Researcher: The target is a helix-turn-helix type 11 domain-containing protein from Ligilactobacillus: MFDFNAKPNKQEKAIIAYLKSKHKKSGLWYSTTVEKIAKDFNTNIETIEKVLRSIKDKLLFDIRLSNNGKVKSYCTIGLFK

The starting antibody Fv, numbered sequentially along each chain, is: VH: EVQLQQFGAELVKPGASVKISCKASGYTSTNNGMDWVKQSHGKSLEWIGDINLDTGFTVYNQKFKGKATLTVDKSSSTAYMELRSLTSEDTAIYYCAREEDGTYEHWGQGTSVTVSS VL: DIVMTQSPSSLSVSAGEKVTMSCKSSQSLFDELIGEYGLAWYQQKPGQPPKLLISGASNLESGVPDRFTGSGSGTDFTLTISSVQAEDLAVYYCQNSVKVTVTFGAGTKLELK

In silico complex, binder last:
Amino acid sequence: MFDFNAKPNKQEKAIIAYLKSKHKKSGLWYSTTVEKIAKDFNTNIETIEKVLRSIKDKLLFDIRLSNNGKVKSYCTIGLFK
Amino acid sequence: EVQLQQFGAELVKPGASVKISCKASGYTSTNNGMDWVKQSHGKSLEWIGDINLDTGFTVYNQKFKGKATLTVDKSSSTAYMELRSLTSEDTAIYYCAREEDGTYEHWGQGTSVTVSS
Amino acid sequence: DIVMTQSPSSLSVSAGEKVTMSCKSSQSLFDELIGEYGLAWYQQKPGQPPKLLISGASNLESGVPDRFTGSGSGTDFTLTISSVQAEDLAVYYCQNSVKVTVTFGAGTKLELK
Repeated sequence: MFDFNAKPNKQEKAIIAYLKSKHKKSGLWYSTTVEKIAKDFNTNIETIEKVLRSIKDKLLFDIRLSNNGKVKSYCTIGLFK
Repeated sequence: EVQLQQFGAELVKPGASVKISCKASGYTSTNNGMDWVKQSHGKSLEWIGDINLDTGFTVYNQKFKGKATLTVDKSSSTAYMELRSLTSEDTAIYYCAREEDGTYEHWGQGTSVTVSS
Repeated sequence: DIVMTQSPSSLSVSAGEKVTMSCKSSQSLFDELIGEYGLAWYQQKPGQPPKLLISGASNLESGVPDRFTGSGSGTDFTLTISSVQAEDLAVYYCQNSVKVTVTFGAGTKLELK
């Protein structure tokens, strides 16, 4: 089921870069919503949910998704802002 | 086998817009990115952006934001690129290419866009 | 954006000679997401789209003759053709695939004497 060796596609790379940029200001943890990310990318919520789930399932970034659309990420790059 | 079909040549006037197409066949559901690349005469390749054929998610080179708009018709597996406010600097061959792992094994033959001034 | 600098801009060699061309990047091309270098080489002949030769800095694509070798690491990469054939006359481009924004070098044109 999980593809541990799957490589990121362009949309996944774009979302990861977006999250990394937020961690430069927020530190180790960043909190947002699927809705906020969708607005920032000018796309729909369903698309962002699919991409975030794919990033999580591929183990590309530490992302925590809740059923109410909350998104929390963890990134050590925030230590070295 | 992935095949990417692009059509012809476009002769357009400055200030106009053009919309060019790229029809994919032999398509698989892995990765699904379609990228657009500009090649001006005597210049290198410039990446314009990527569109996901399943989701319509777009990623643009900042240089081409406001110039290019990428869309997809999912039912026909056809990607489109619209170039607006055309100038002589937009005269180029425009390729579509299937993105896989950051590289492009499959390319269309290109659409030549000529902006007459 | 990562700047890709190719040298020389052109080469003129005899058939059967060894050819080496350089691609240098403004930042490391090590892709932390995949654990390999995001560097590709393309061959382009007149009137044709580019053809992928090498991915991951050194991985030869299927159907590409083994006289083509990619090497290098960090910011310095090399494409080598061990014995140039007439069909190798083309422009060669390197490509960064590490960042979201894809960039290409300006190309090295290979000609026969």

Modeller: Nothing here is measured in a lab; both the structures and the effect of each swap are computed predictions.

Researcher: Does heavy-chain Asn52Trp + light-chain Val98Ile represent an improvement in binding?

Modeller: No, a large predicted regression. In the starting design, our reference, heavy-chain Asn52 in CDR-H2 rests against target Gln11, and the backbone of light-chain Val98 in CDR-L3 hydrogen-bonds to target Lys13. Both replacements are bulkier and may crowd the interface, but the complex cannot be placed reliably, so the cause is uncertain.

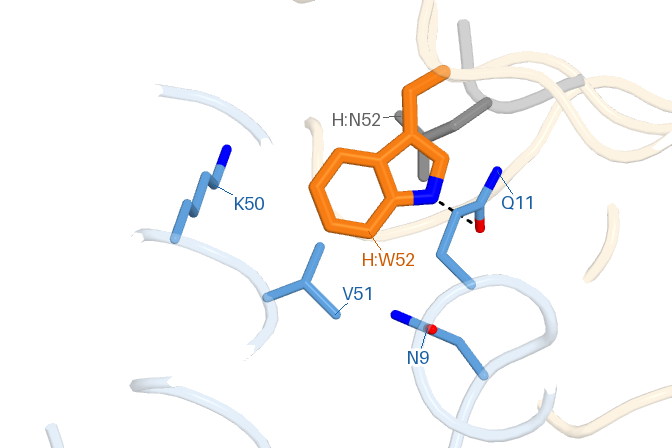
Heavy-chain Asn52Trp near target Asn9, Gln11, Lys50 and Val51, with the old side chain gray, the new one orange and target residues blue. Only one of the repeated predictions is pictured each time, with dashes for its possible hydrogen bonds; the text follows the consensus of the predictions, so the two can differ.

Researcher: Can you tell me whether light-chain Ile34Val + Gly38Ala damages the interface?

Modeller: No, predicted binding holds, and the reference stays. In CDR-L1, the shorter Val34 covers target Lys7 and Pro8 as isoleucine does, and position 38 makes no lasting contact either way. Light-chain Leu33 slips off target Ile16 at no evident net cost.

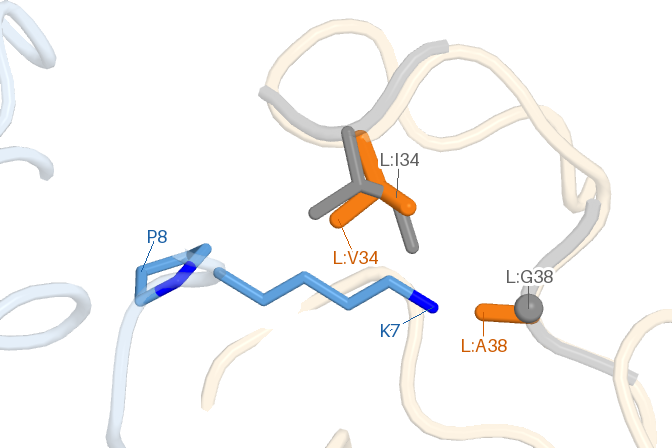
Light-chain Ile34Val + Gly38Ala with target Lys7 and Pro8.

Researcher: Can light-chain Ile34Val + Lys99Gly be regarded as beneficial for engaging the target?

Modeller: Yes, it is predicted to help, and becomes the reference. Val34 keeps the same contacts. In CDR-L3, Lys99 only grazes target Lys10, whereas Gly99 hydrogen-bonds to it through the backbone, and light-chain Val100 gains target Ala14. Since Ile34Val also appears in the previous, neutral design, glycine is the likelier contributor, perhaps by removing a positive charge beside a lysine.

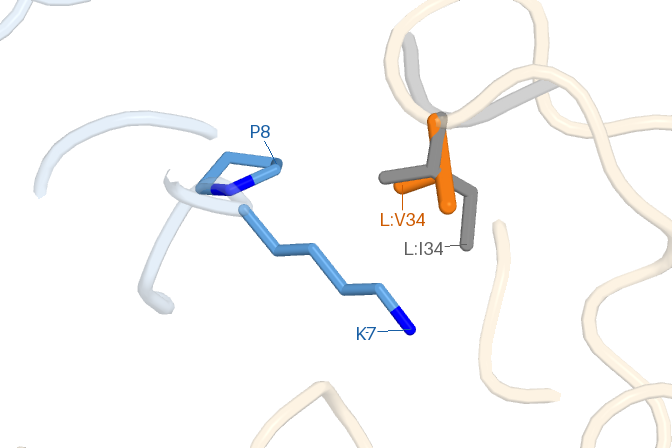
Light-chain Ile34Val with target Lys7 and Pro8.

Researcher: Is heavy-chain Asp50Gly + Thr55Ser with light-chain Ser97Phe an improvement?

Modeller: No, predicted binding falls sharply. In CDR-H2, Gly50 gives up aspartate's contact with target Lys10, and Ser55 trades threonine's hydrogen bond to target Gln11 for contact with target Thr47. Light-chain Phe97 keeps the backbone bond to target Lys13, but light-chain Leu33 loses target Lys13 and Ile16. Any of these changes could contribute.

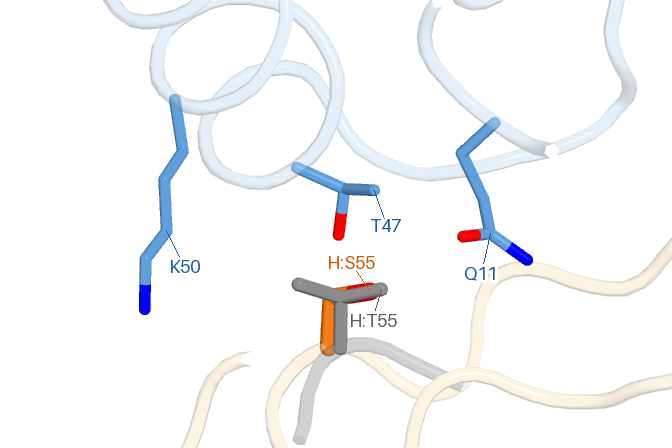
Heavy-chain Thr55Ser with target Gln11, Thr47 and Lys50.

Researcher: Does heavy-chain Asp50Ala + light-chain Asp31Gln harm the interface?

Modeller: Yes, modelled binding suffers badly, and no dependable arrangement emerges. In the reference, heavy-chain Asp50 lies against target Lys10, and light-chain Asp31 in CDR-L1 forms a salt bridge with target Lys13. Removing both negative charges plausibly leaves those lysines poorly compensated.

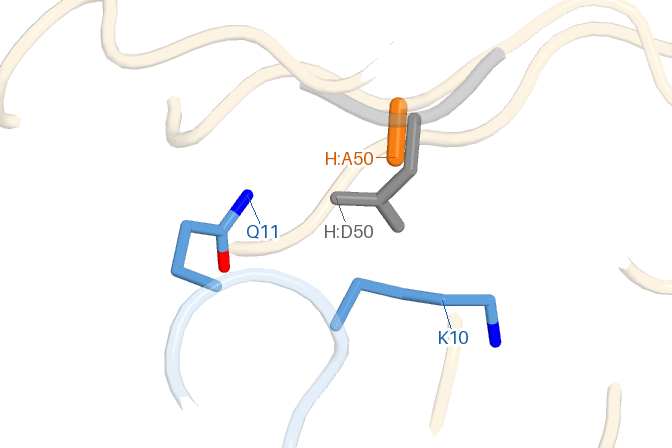
Heavy-chain Asp50Ala with target Lys10 and Gln11.

Researcher: Is heavy-chain Phe57Gly + Asp101Glu with light-chain Val102Ile beneficial?

Modeller: No, it is predicted to be strongly detrimental. Heavy-chain Phe57 in CDR-H2 fills a partly hydrophobic patch of target Gln11, Ile15, Phe41, Thr43, Thr47 and Ile48; glycine only brushes Gln11 and Thr47. Heavy-chain Glu101 in CDR-H3 adds a salt bridge to target Lys7, and light-chain Ile102 sits closer against target Lys10, but these gains apparently cannot compensate. Light-chain Val98 and Val100 also lose contacts with target Lys13.

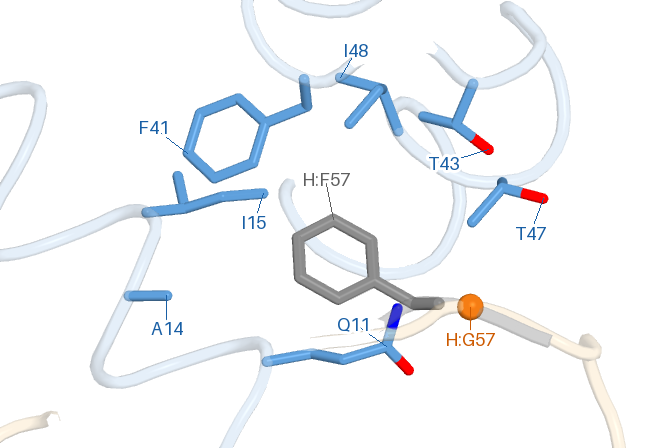
Heavy-chain Phe57Gly with target Gln11, Ala14, Ile15, Phe41, Thr43, Thr47 and Ile48.

Researcher: Does heavy-chain Phe57Gly + Asp101Ser improve binding?

Modeller: No, a predicted regression, though a smaller one. Ser101 lies against target Lys7 as aspartate does, while Gly57 again vacates the patch. Two setbacks with different accompanying swaps suggest that the aromatic ring matters.

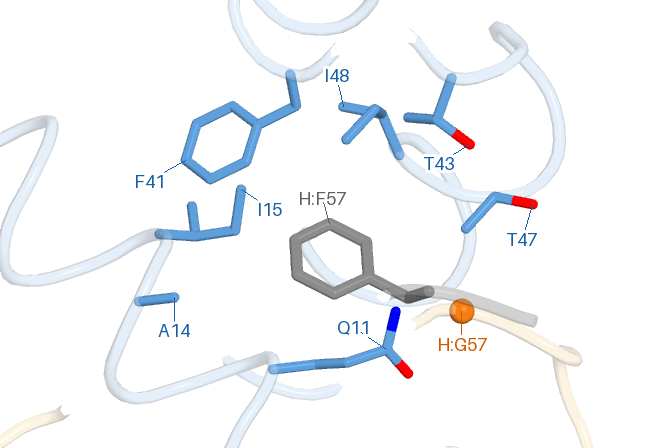
Heavy-chain Phe57Gly with target Gln11, Ile15, Phe41 and nearby residues.

Researcher: Would heavy-chain Asp101Asn + light-chain Val98Ala damage the interface?

Modeller: No, it is predicted to benefit binding, and becomes the reference. Heavy-chain Asn101 still meets target Lys7, and light-chain Ala98 keeps its backbone bond to target Lys13. The changes lie elsewhere: target Gln11 leaves heavy-chain Asn52 and Thr55 and hydrogen-bonds to heavy-chain Asp50 and the Phe57 backbone. That phenylalanine also exchanges target Thr43 for Val51. The binder may be settling differently, but neither swap can be credited alone.

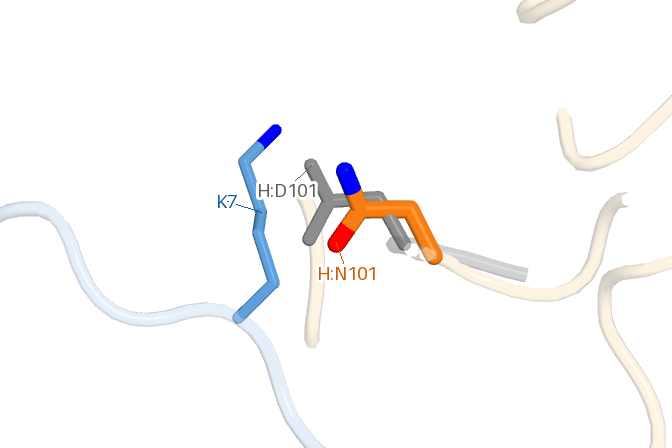
Heavy-chain Asp101Asn with target Lys7.

Researcher: Can heavy-chain Asn31Arg + Asp50Gly be considered beneficial?

Modeller: No, the predicted loss is large. In CDR-H1, Arg31 loses asparagine's faint contact with target Asn9 and brings positive charge toward a lysine-rich surface. Gly50 abandons target Lys10 and Gln11, and a new salt bridge from heavy-chain Asp35 to target Lys10 does not rescue the design. Every design lacking heavy-chain Asp50 has fared much worse, though always alongside other swaps.

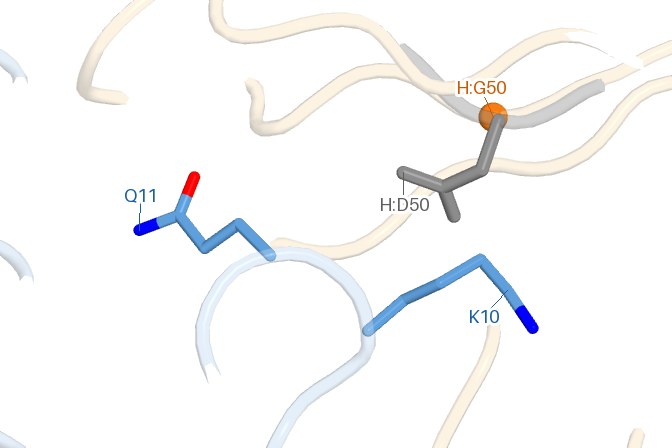
Heavy-chain Asp50Gly with target Lys10 and Gln11.

Researcher: Does heavy-chain Asn52Gly with light-chain Asp31Tyr + Ala98Ser represent an improvement?

Modeller: No, a steep regression in the prediction. Light-chain Tyr31 leans on target Pro8 and Lys13 but cannot replace the salt bridge, and light-chain Ser98 loses the backbone bond to that lysine. Heavy-chain position 52 is marginal before and after, while heavy-chain Phe57 loses its bond to target Gln11. Weaker anchoring of target Lys13 is one plausible cause.

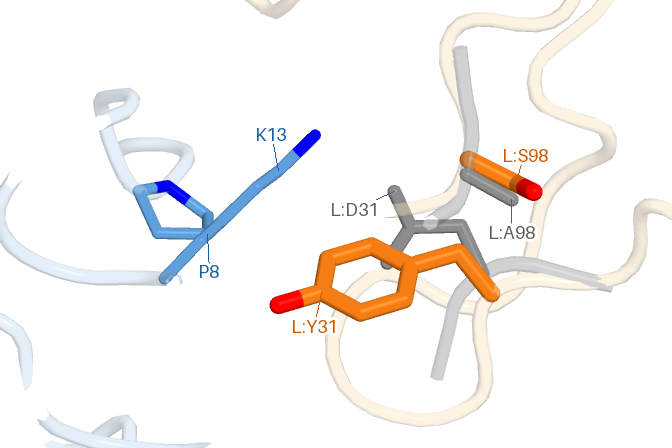
Light-chain Asp31Tyr + Ala98Ser with target Pro8 and Lys13.

Researcher: Does light-chain Gly99Glu + Val100Ile hurt the interface?

Modeller: Yes, predicted binding suffers. Both CDR-L3 positions lose their backbone hydrogen bonds to target Lys10, although Ile100 still covers target Lys13 and Ala14. Target Gln11 also returns to its earlier partners. Glutamate might seem to suit a lysine, but it hardly reaches it; the loop's shape probably matters more here than added charge.

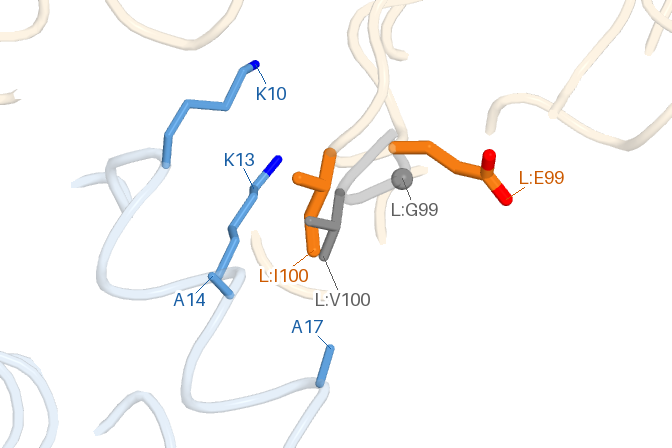
Light-chain Gly99Glu + Val100Ile with target Lys10, Lys13, Ala14 and Ala17.

Researcher: Is heavy-chain Asn31Asp + light-chain Val100Gly helpful for engagement?

Modeller: No, it is modelled as highly detrimental, with no trustworthy placement of the complex. Heavy-chain Asn31 only skims target Asn9 in the reference, whereas light-chain Val100 holds target Lys10, Lys13 and Ala14. Losing that side chain and loosening the loop is the likelier explanation.

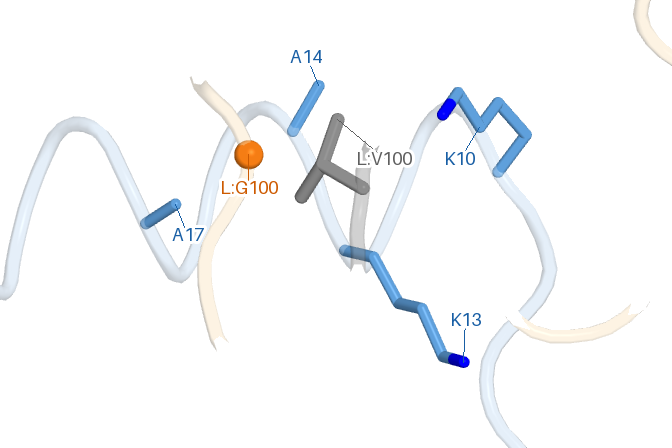
Light-chain Val100Gly with target Lys10, Lys13, Ala14 and Ala17.

Researcher: Does heavy-chain Gly33Asn + Glu99Asp with light-chain Asn59Thr improve binding?

Modeller: Yes, a predicted improvement, and this becomes the reference. In CDR-H1, Asn33 hydrogen-bonds to target Gln11 where glycine offers no contact. Asp99 in CDR-H3 just reaches target Lys10, unlike glutamate, and light-chain position 59 in CDR-L2 stays out of contact. Light-chain Ala98 loses its bond to target Lys13. The new amide pairing is an appealing explanation, but it is not isolated.

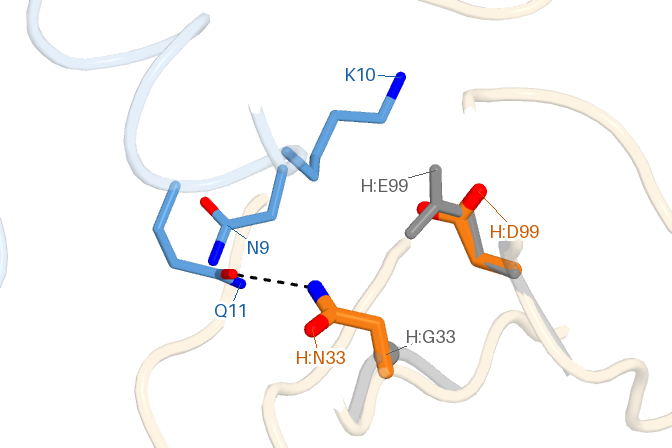
Heavy-chain Gly33Asn + Glu99Asp with target Asn9, Lys10 and Gln11.

Researcher: Can you say whether heavy-chain Asn33Leu + Asp99Glu damages the interface?

Modeller: Yes, binding is expected to suffer greatly. Leu33 presses against target Asn9, Lys10 and Gln11 but cannot form asparagine's hydrogen bond. Glu99 bonds to the backbone of target Lys10, yet heavy-chain Asp50 loses that lysine and heavy-chain Phe57 loses target Ile15 and Ile48. Earlier references tolerate Glu99, so I suspect the greasy leucine in this polar site.

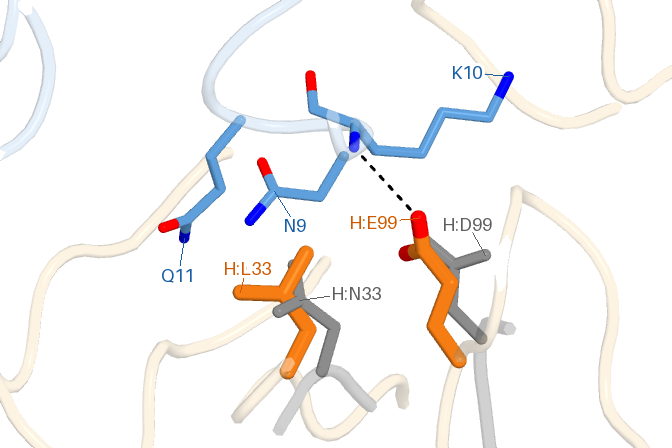
Heavy-chain Asn33Leu + Asp99Glu with target Asn9, Lys10 and Gln11.

Researcher: Can light-chain Leu33Asp + Val100Leu be regarded as beneficial?

Modeller: No, it is predicted to be detrimental. In CDR-L1, Asp33 trades hydrophobic contact with target Pro8 and Ile16 for a salt bridge to target Lys20. Leu100 keeps target Lys13 but shifts from Ala14 to Ala17 and loses the backbone bond to target Lys10. Heavy-chain Asp35 and Asp99 gain salt bridges to that lysine, but the added charge pairs apparently do not make up for the lost fit.

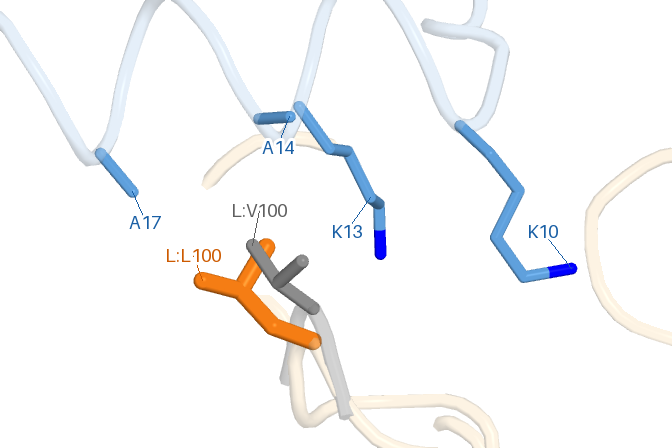
Light-chain Val100Leu with target Lys10, Lys13, Ala14 and Ala17.

Researcher: Which design is best overall?

Modeller: It carries heavy-chain Gly33Asn + Glu99Asp + Asp101Asn and light-chain Ile34Val + Asn59Thr + Val98Ala + Lys99Gly. It is predicted to bind far better than the start, with a confidently modelled interface.

Its sequence is: VH: EVQLQQFGAELVKPGASVKISCKASGYTSTNNNMDWVKQSHGKSLEWIGDINLDTGFTVYNQKFKGKATLTVDKSSSTAYMELRSLTSEDTAIYYCARDENGTYEHWGQGTSVTVSS VL: DIVMTQSPSSLSVSAGEKVTMSCKSSQSLFDELVGEYGLAWYQQKPGQPPKLLISGASTLESGVPDRFTGSGSGTDFTLTISSVQAEDLAVYYCQNSAGVTVTFGAGTKLELK

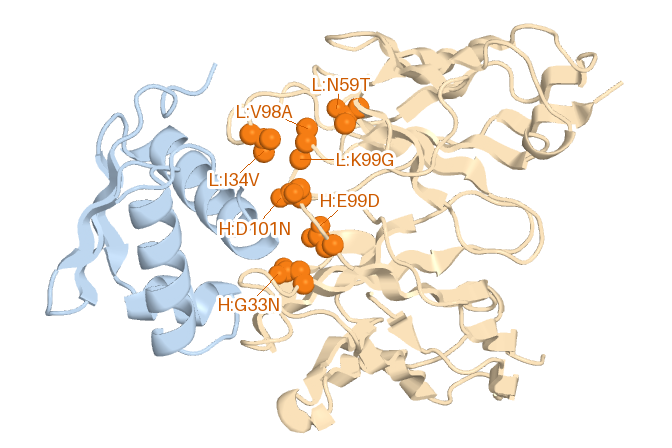
The final complex, with the target pale blue, the binder pale orange and side chains that differ from the start as orange spheres.

Researcher: What does this target want from a binder?

Modeller: The predictions favor a close fit around target Lys10, Gln11 and Lys13, though the swaps come in groups, so individual roles are inferred. Keep acidic residues at heavy-chain 50, beside target Lys10 and Gln11, and at light-chain 31 and 36, facing target Lys13 and Lys7. Asparagine at heavy-chain 33 gives target Gln11 another polar partner.

In light-chain CDR-L3, they favor small residues at 98 and 99 and valine at 100, whose backbone bonds to target Lys10. The hydrophobic contacts call for phenylalanine at heavy-chain 57, against target Ile15, Phe41, Ile48 and Val51, and aliphatic side chains at light-chain 33 and 34, over target Pro8.

Avoid stripping those acids or the aromatic ring, resizing light-chain Val100, putting leucine at heavy-chain 33, or gaining salt bridges at the expense of packing and backbone hydrogen bonds.